A tryptophan sits in a helix of the bacterial SCP orthologue domain-containing protein from Actinomycetes. It belongs to a site that mixes alanines and a leucine with arginines and an aspartate, and that site is the target of an antibody Fv.

The target sequence, possibly one domain of the protein: MSNRRRIKVEAGRRALNDWRATDAPDRTTLATAVRYSLEELATRAPGNTVEVRVPPFGVTQCIAGPTHTRGTPPNVVETDADTWLALVTGALTWAQAVDAARVSATGTRSDLGEHLPLWP

The starting Fv: VH: EVKLVESGGGLVKPGGSLKLSCAASGFTFDLFTMSWVRQTPEKRLEWVVSIEVDGKKNYLDSVKGRFTVSRDNARNILYLQMTSLRSEDTAMYFCARNTIKGSPGPFGMKVWGAGTSVTVSS VL: DVLMTQTPLSLPVSLGDQASISCRSSQTLLDSNGNNYLDWFLQKPGQSPKLLIYKASNRASGVPDRFSGSGSGTDFTLKISRVEAEDLGVYYCFQSLHVPYTFGGGTKLEIK

Structures and outcomes here are computed rather than measured, with each verdict reflecting how a prediction model rates the interface. Numbering runs sequentially along each chain, not by an antibody scheme.

The starting contacts come from the heavy chain rather than the light. In CDR-H3, heavy Arg97, Ile100 and Lys101 meet the target from Trp19 to Asp23, while CDR-H1 faces target Asp82, Ala86, Leu92 and Arg102. Each variant is built on the best design so far, called the parent.

The first change is heavy Asp30 to Ile, at a CDR-H1 position that forms a salt bridge with target Arg102. Predicted affinity is higher, and this variant becomes the parent. Ile30 rests against target Leu92, and the backbone of heavy Val53 gains a hydrogen bond to target Gln96. A nonpolar contact may be worth more here than a charge pair that competes with water.

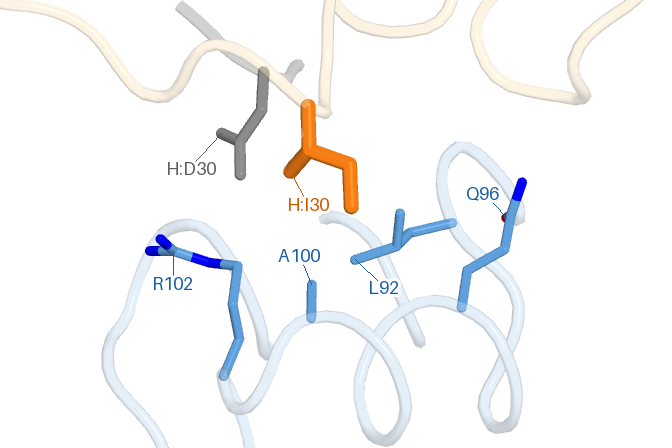
Heavy Asp30 to Ile, with the old side chain gray, the new one orange, and target residues, including Leu92, Gln96 and Arg102, blue. The close-ups each come from a single predicted structure, whose polar contacts are dashed; a bond that most other predictions lack is treated as absent in the text.

Next come heavy Arg97 to Asn and Lys101 to Thr. The arginine forms a salt bridge with target Asp23. The lysine lies against target Trp19 and Arg20 and hydrogen-bonds to the backbone of Trp19 and Thr22. The variant scores far below the parent, and no reliable binding pose emerges. Shorter, uncharged side chains probably cannot replace those interactions, though the two losses cannot be separated.

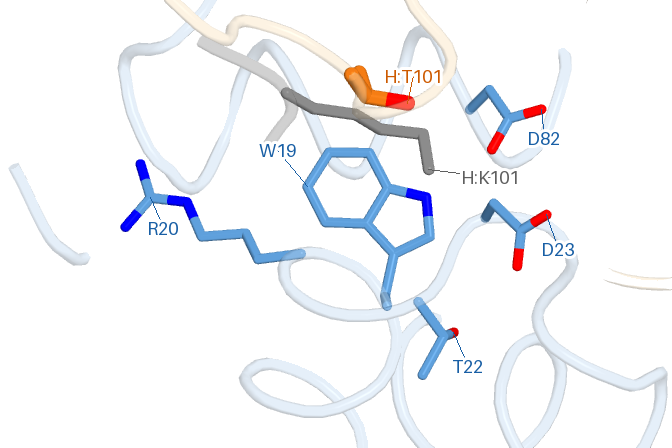
Heavy Lys101 to Thr, with target Trp19, Arg20, Thr22 and Asp23.

In CDR-H2, heavy Val53 to Arg alters the residue whose backbone bonds to target Gln96. It is predicted to be deleterious. The arginine touches target Ala91 and hydrogen-bonds to its backbone, while the Gln96 bond goes. That trade does not clearly explain the drop, but a positive charge may suit this spot poorly.

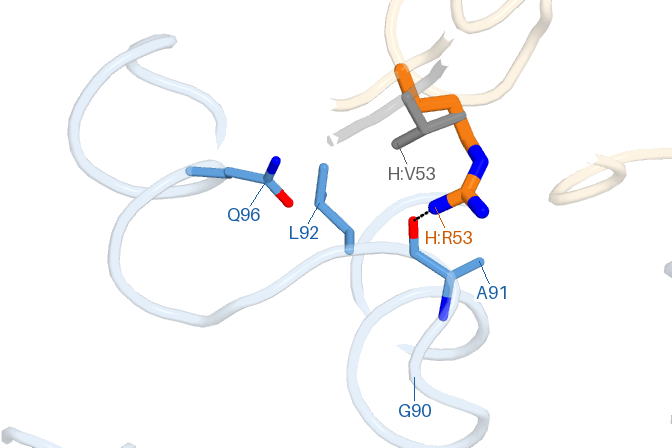
Heavy Val53 to Arg beside target Ala91, Leu92 and Gln96.

Heavy Leu31 to Val shortens a CDR-H1 side chain that nestles among target Asp82, Ala86 and Leu92. This variant underperforms in silico. Valine only grazes Asp82 and Ala86, and heavy Lys101 loses its packing against target Arg20. The likely cost is lost contact with nothing gained in return.

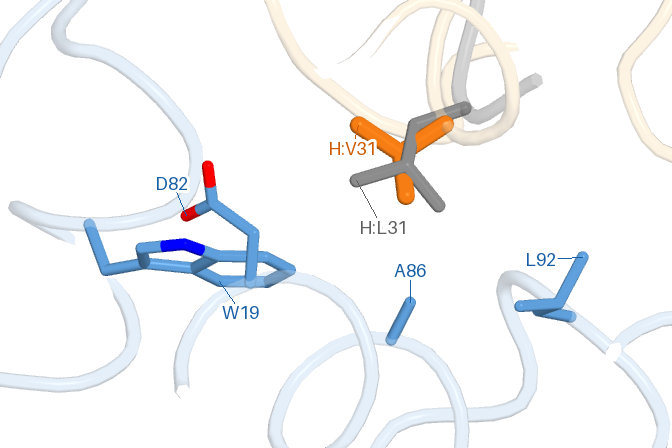
Heavy Leu31 to Val among target Asp82, Ala86 and Leu92.

Heavy Leu31 to Gly and Val53 to Thr revisit that packing residue and the backbone partner of target Gln96 together. Predicted affinity is much lower, and the Fv cannot be placed with confidence. Glycine removes the side chain and may loosen the loop, although threonine could contribute too.

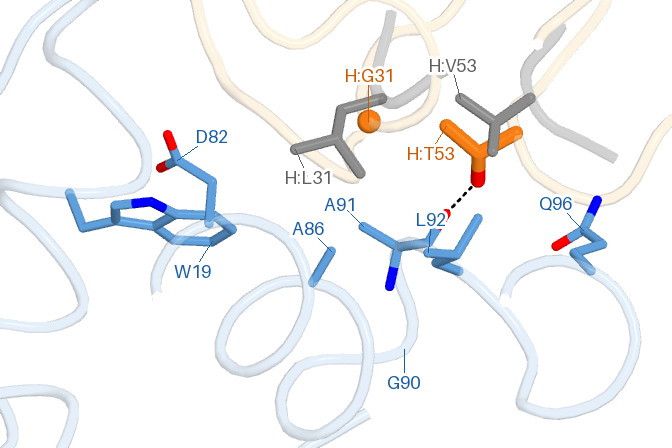
Heavy Leu31 to Gly and Val53 to Thr, with target Asp82, Ala86, Leu92 and Gln96.

Heavy Ile30 to Asp replaces the contact with target Leu92, and comes paired with heavy Gly102 to Gln, where CDR-H3 brushes target Arg20 and Ala91. The result is expected to be a much weaker binder. Its pose is uncertain. Asp30 alone just restores the starting design, so the steeper fall suggests an added cost from glutamine in this setting.

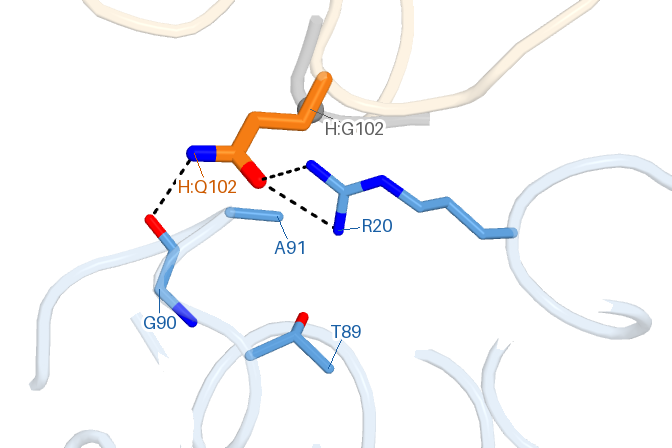
Heavy Gly102 to Gln near target Arg20 and Ala91.

Another variant combines heavy Ile30 to Asp with heavy Thr99 to Leu, at a CDR-H3 position that skims target Arg20, Ala21 and Asp23. It scores below the parent. Asp30 swaps target Leu92 for its old bridge to Arg102, the bond to target Gln96 disappears, and Leu99 makes only faint contact. Undoing the first change may be enough to account for this.

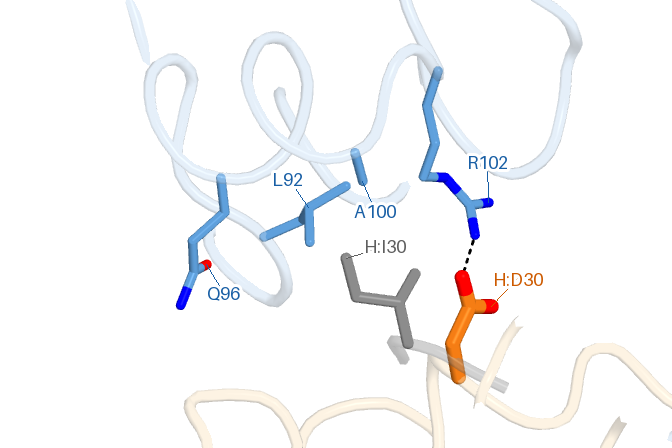
Heavy Ile30 to Asp, with target Leu92, Gln96 and Arg102.

Heavy Gly102 to Glu and Lys110 to Leu alter two marginal CDR-H3 contacts, the first with target Arg20 and Ala91, the second with Asp23. Together they are predicted to be neutral, and the parent stays. Glu102 forms a salt bridge with Arg20 and leans on Ala91, while heavy Ala74 meets target Ala100. However, heavy Ile100 and Lys101 each lose an interaction with Arg20, and the bond to target Gln96 goes. Gains and losses seem to cancel.

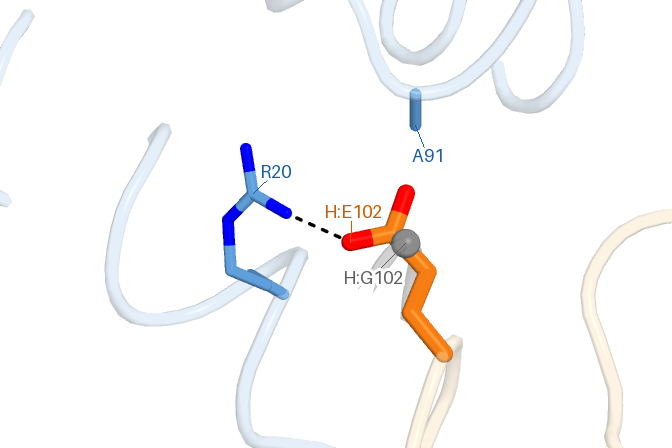
Heavy Gly102 to Glu beside target Arg20 and Ala91.

Heavy Lys101 to Tyr and Lys110 to Tyr put rings in place of the lysine lying along target Trp19 and the one near target Asp23. The pair is predicted to be strongly deleterious, with no dependable pose. Lys101 had far more contacts to lose, making it the likelier cause.

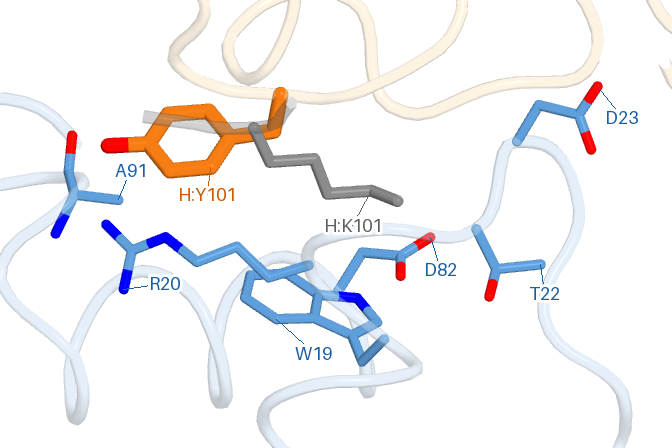
Heavy Lys101 to Tyr, with target Trp19, Arg20 and Thr22.

Back in CDR-H1, heavy Thr28 to Asp accompanies heavy Leu31 to Val. The threonine hydrogen-bonds to target Asp82, and the leucine touches Asp82, Ala86 and Leu92. This variant far outperforms the parent in silico, and both changes carry forward. Asp28 forms a salt bridge with target Arg102, while heavy Val31 and Val53 settle against target Ala91. Since Val31 alone scored lower, Asp28 makes the difference, at least alongside valine. It probably helps by pairing with Arg102 while heavy Ile30 keeps its hold on Leu92.

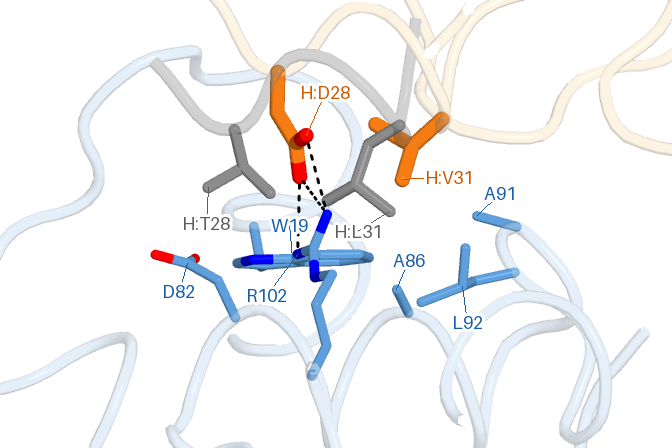
Heavy Thr28 to Asp and Leu31 to Val, with target Asp82, Ala91, Leu92 and Arg102.

Heavy Val53 to Tyr is then tried with heavy Asn98 to Ile. The valine contacts target Ala91 and Gln96, whereas the CDR-H3 asparagine has no consistent target partner. Predicted affinity is higher, making this the new parent. Tyr53 lies against Ala91 without the Gln96 bond, Ile98 makes no steady contact, and framework residue heavy Val2 touches target Asp23. The ring may cover Ala91 better, or isoleucine may help shape its loop, but neither can be credited alone.

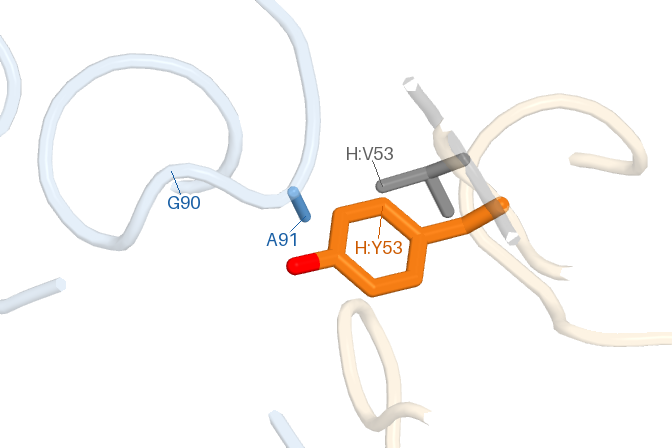
Heavy Val53 to Tyr beside target Gly90 and Ala91.

Heavy Phe32 to Leu removes a CDR-H1 ring that only just reaches target Asp23. The variant scores far below the parent and yields no trustworthy pose. So faint a contact cannot explain this. Perhaps the ring supports the surrounding binding loops.

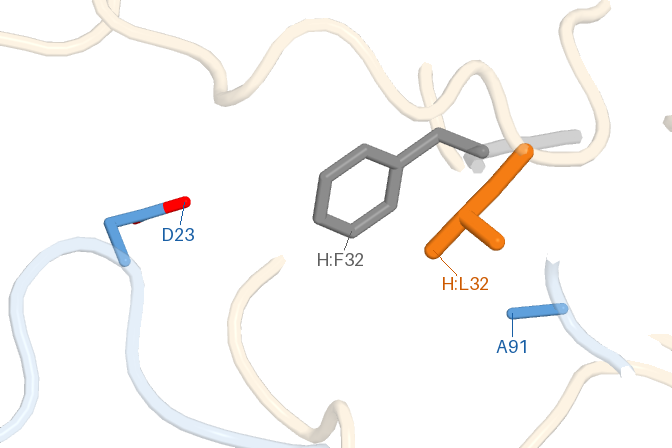
Heavy Phe32 to Leu, overlaid on the parent's pose, with target Asp23 and Ala91.

Heavy Ile30 to Arg and Lys101 to Trp replace the partner of target Leu92 and the lysine bonded to the backbone of target Trp19 and Thr22. A much weaker binder is expected. The placement is unresolved, but both changes could hurt: one brings charge to a nonpolar contact, and the other trades a flexible amine for a bulky ring.

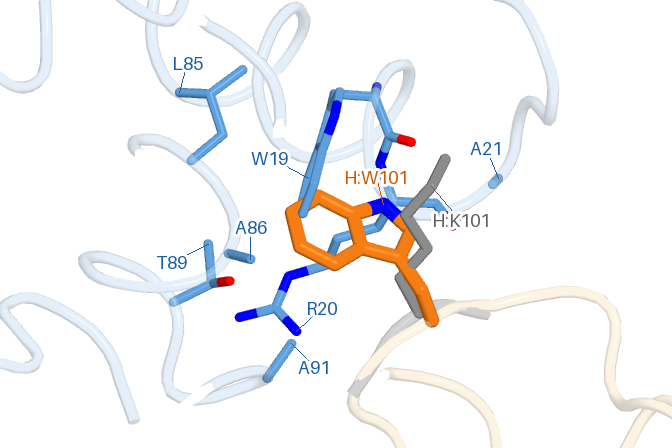
Heavy Lys101 to Trp, overlaid on the parent's pose, with target Trp19, Arg20 and Ala86.

With heavy Val31 to Tyr and Lys101 to Leu, the contacts at stake are those with target Ala91 and with Trp19, Arg20 and Thr22. Predicted affinity is far lower, and no convincing complex forms in the model. Leucine's side chain cannot donate lysine's hydrogen bonds, and tyrosine may crowd its position.

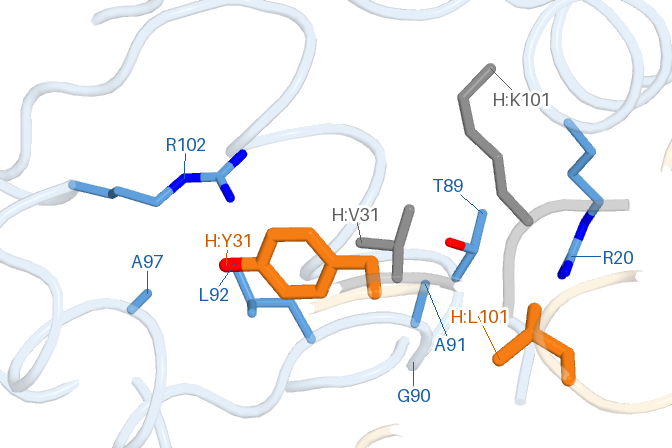
Heavy Val31 to Tyr and Lys101 to Leu, overlaid on the parent's pose, with target Arg20, Ala91 and Leu92.

Heavy Asp28 to Ser and Ile100 to Val trim the partner of target Arg102 and the side chain covering target Arg20 and Ala21. The variant underperforms by a wide margin in silico. Serine scarcely reaches Arg102, valine keeps Arg20 but loses Ala21, and heavy Val2 no longer rests on target Asp23. The missing salt bridge and reduced packing may both matter.

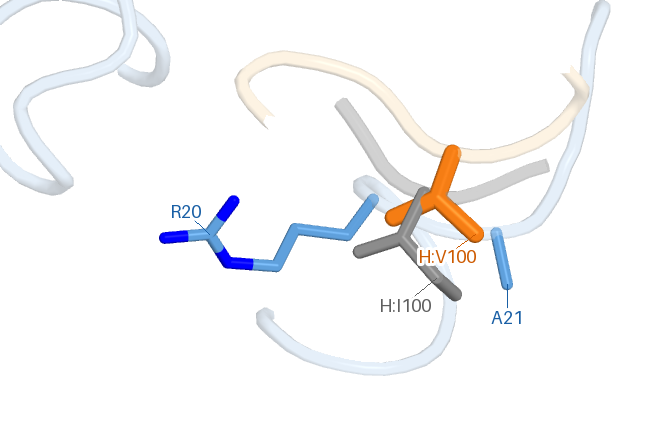
Heavy Ile100 to Val beside target Arg20 and Ala21.

Heavy Ile30 to Val shortens the side chain on target Leu92, while heavy Phe32 to Asp replaces the ring near target Asp23. This combination is predicted to be strongly deleterious, and its pose is in doubt. The result with leucine at heavy position 32 points to the lost ring, and repulsion between the aspartates could add to the cost.

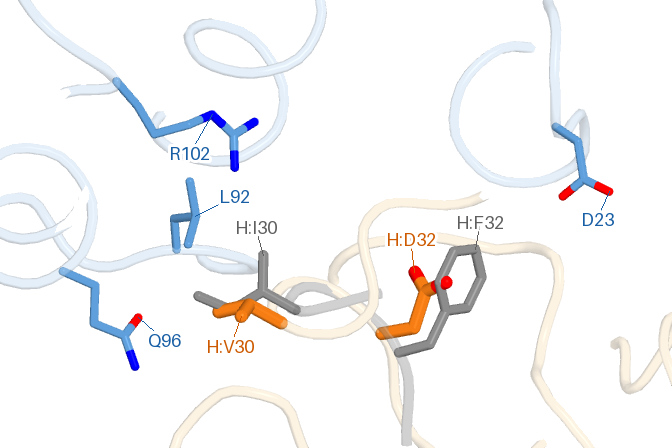
Heavy Ile30 to Val and Phe32 to Asp, with target Asp23 and Leu92.

The best design overall carries heavy Thr28 to Asp, Asp30 to Ile, Leu31 to Val, Val53 to Tyr and Asn98 to Ile, with the light chain unchanged. Its interface is modelled with confidence, and its predicted affinity is far higher than the starting design's.

The final Fv: VH: EVKLVESGGGLVKPGGSLKLSCAASGFDFIVFTMSWVRQTPEKRLEWVVSIEYDGKKNYLDSVKGRFTVSRDNARNILYLQMTSLRSEDTAMYFCARITIKGSPGPFGMKVWGAGTSVTVSS VL: DVLMTQTPLSLPVSLGDQASISCRSSQTLLDSNGNNYLDWFLQKPGQSPKLLIYKASNRASGVPDRFSGSGSGTDFTLKISRVEAEDLGVYYCFQSLHVPYTFGGGTKLEIK

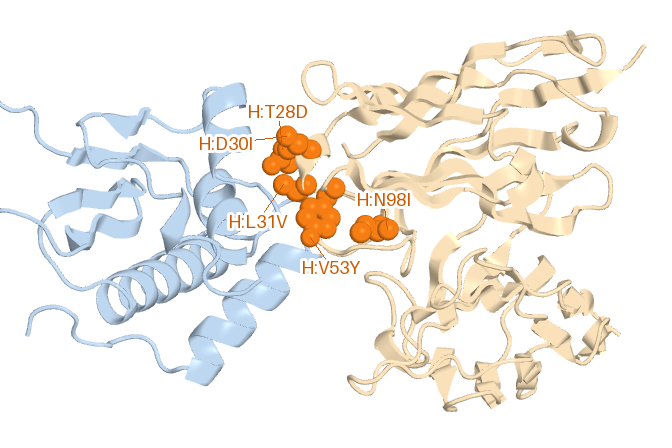
The final complex, with the target pale blue, the binder pale orange and the changed side chains as orange spheres.

Against this target, the predictions favor two salt bridges combined with nonpolar packing. Heavy Asp28 supplies an acid for target Arg102, and heavy Arg97 a base for target Asp23. Heavy Ile30 covers target Leu92, heavy Val31 and Tyr53 meet target Ala91, and heavy Ile100 spans target Arg20 and Ala21. Valine at heavy position 31 is favored only in company with Asp28.

They also favor keeping heavy Lys101, whose long side chain lies along target Trp19 and donates hydrogen bonds to the target backbone. Every variant replacing it scores far lower, though each carries a second change. Other things to avoid are charge at heavy position 30, arginine at heavy position 53, and loss of the heavy Phe32 ring, which appears to matter despite hardly touching the target.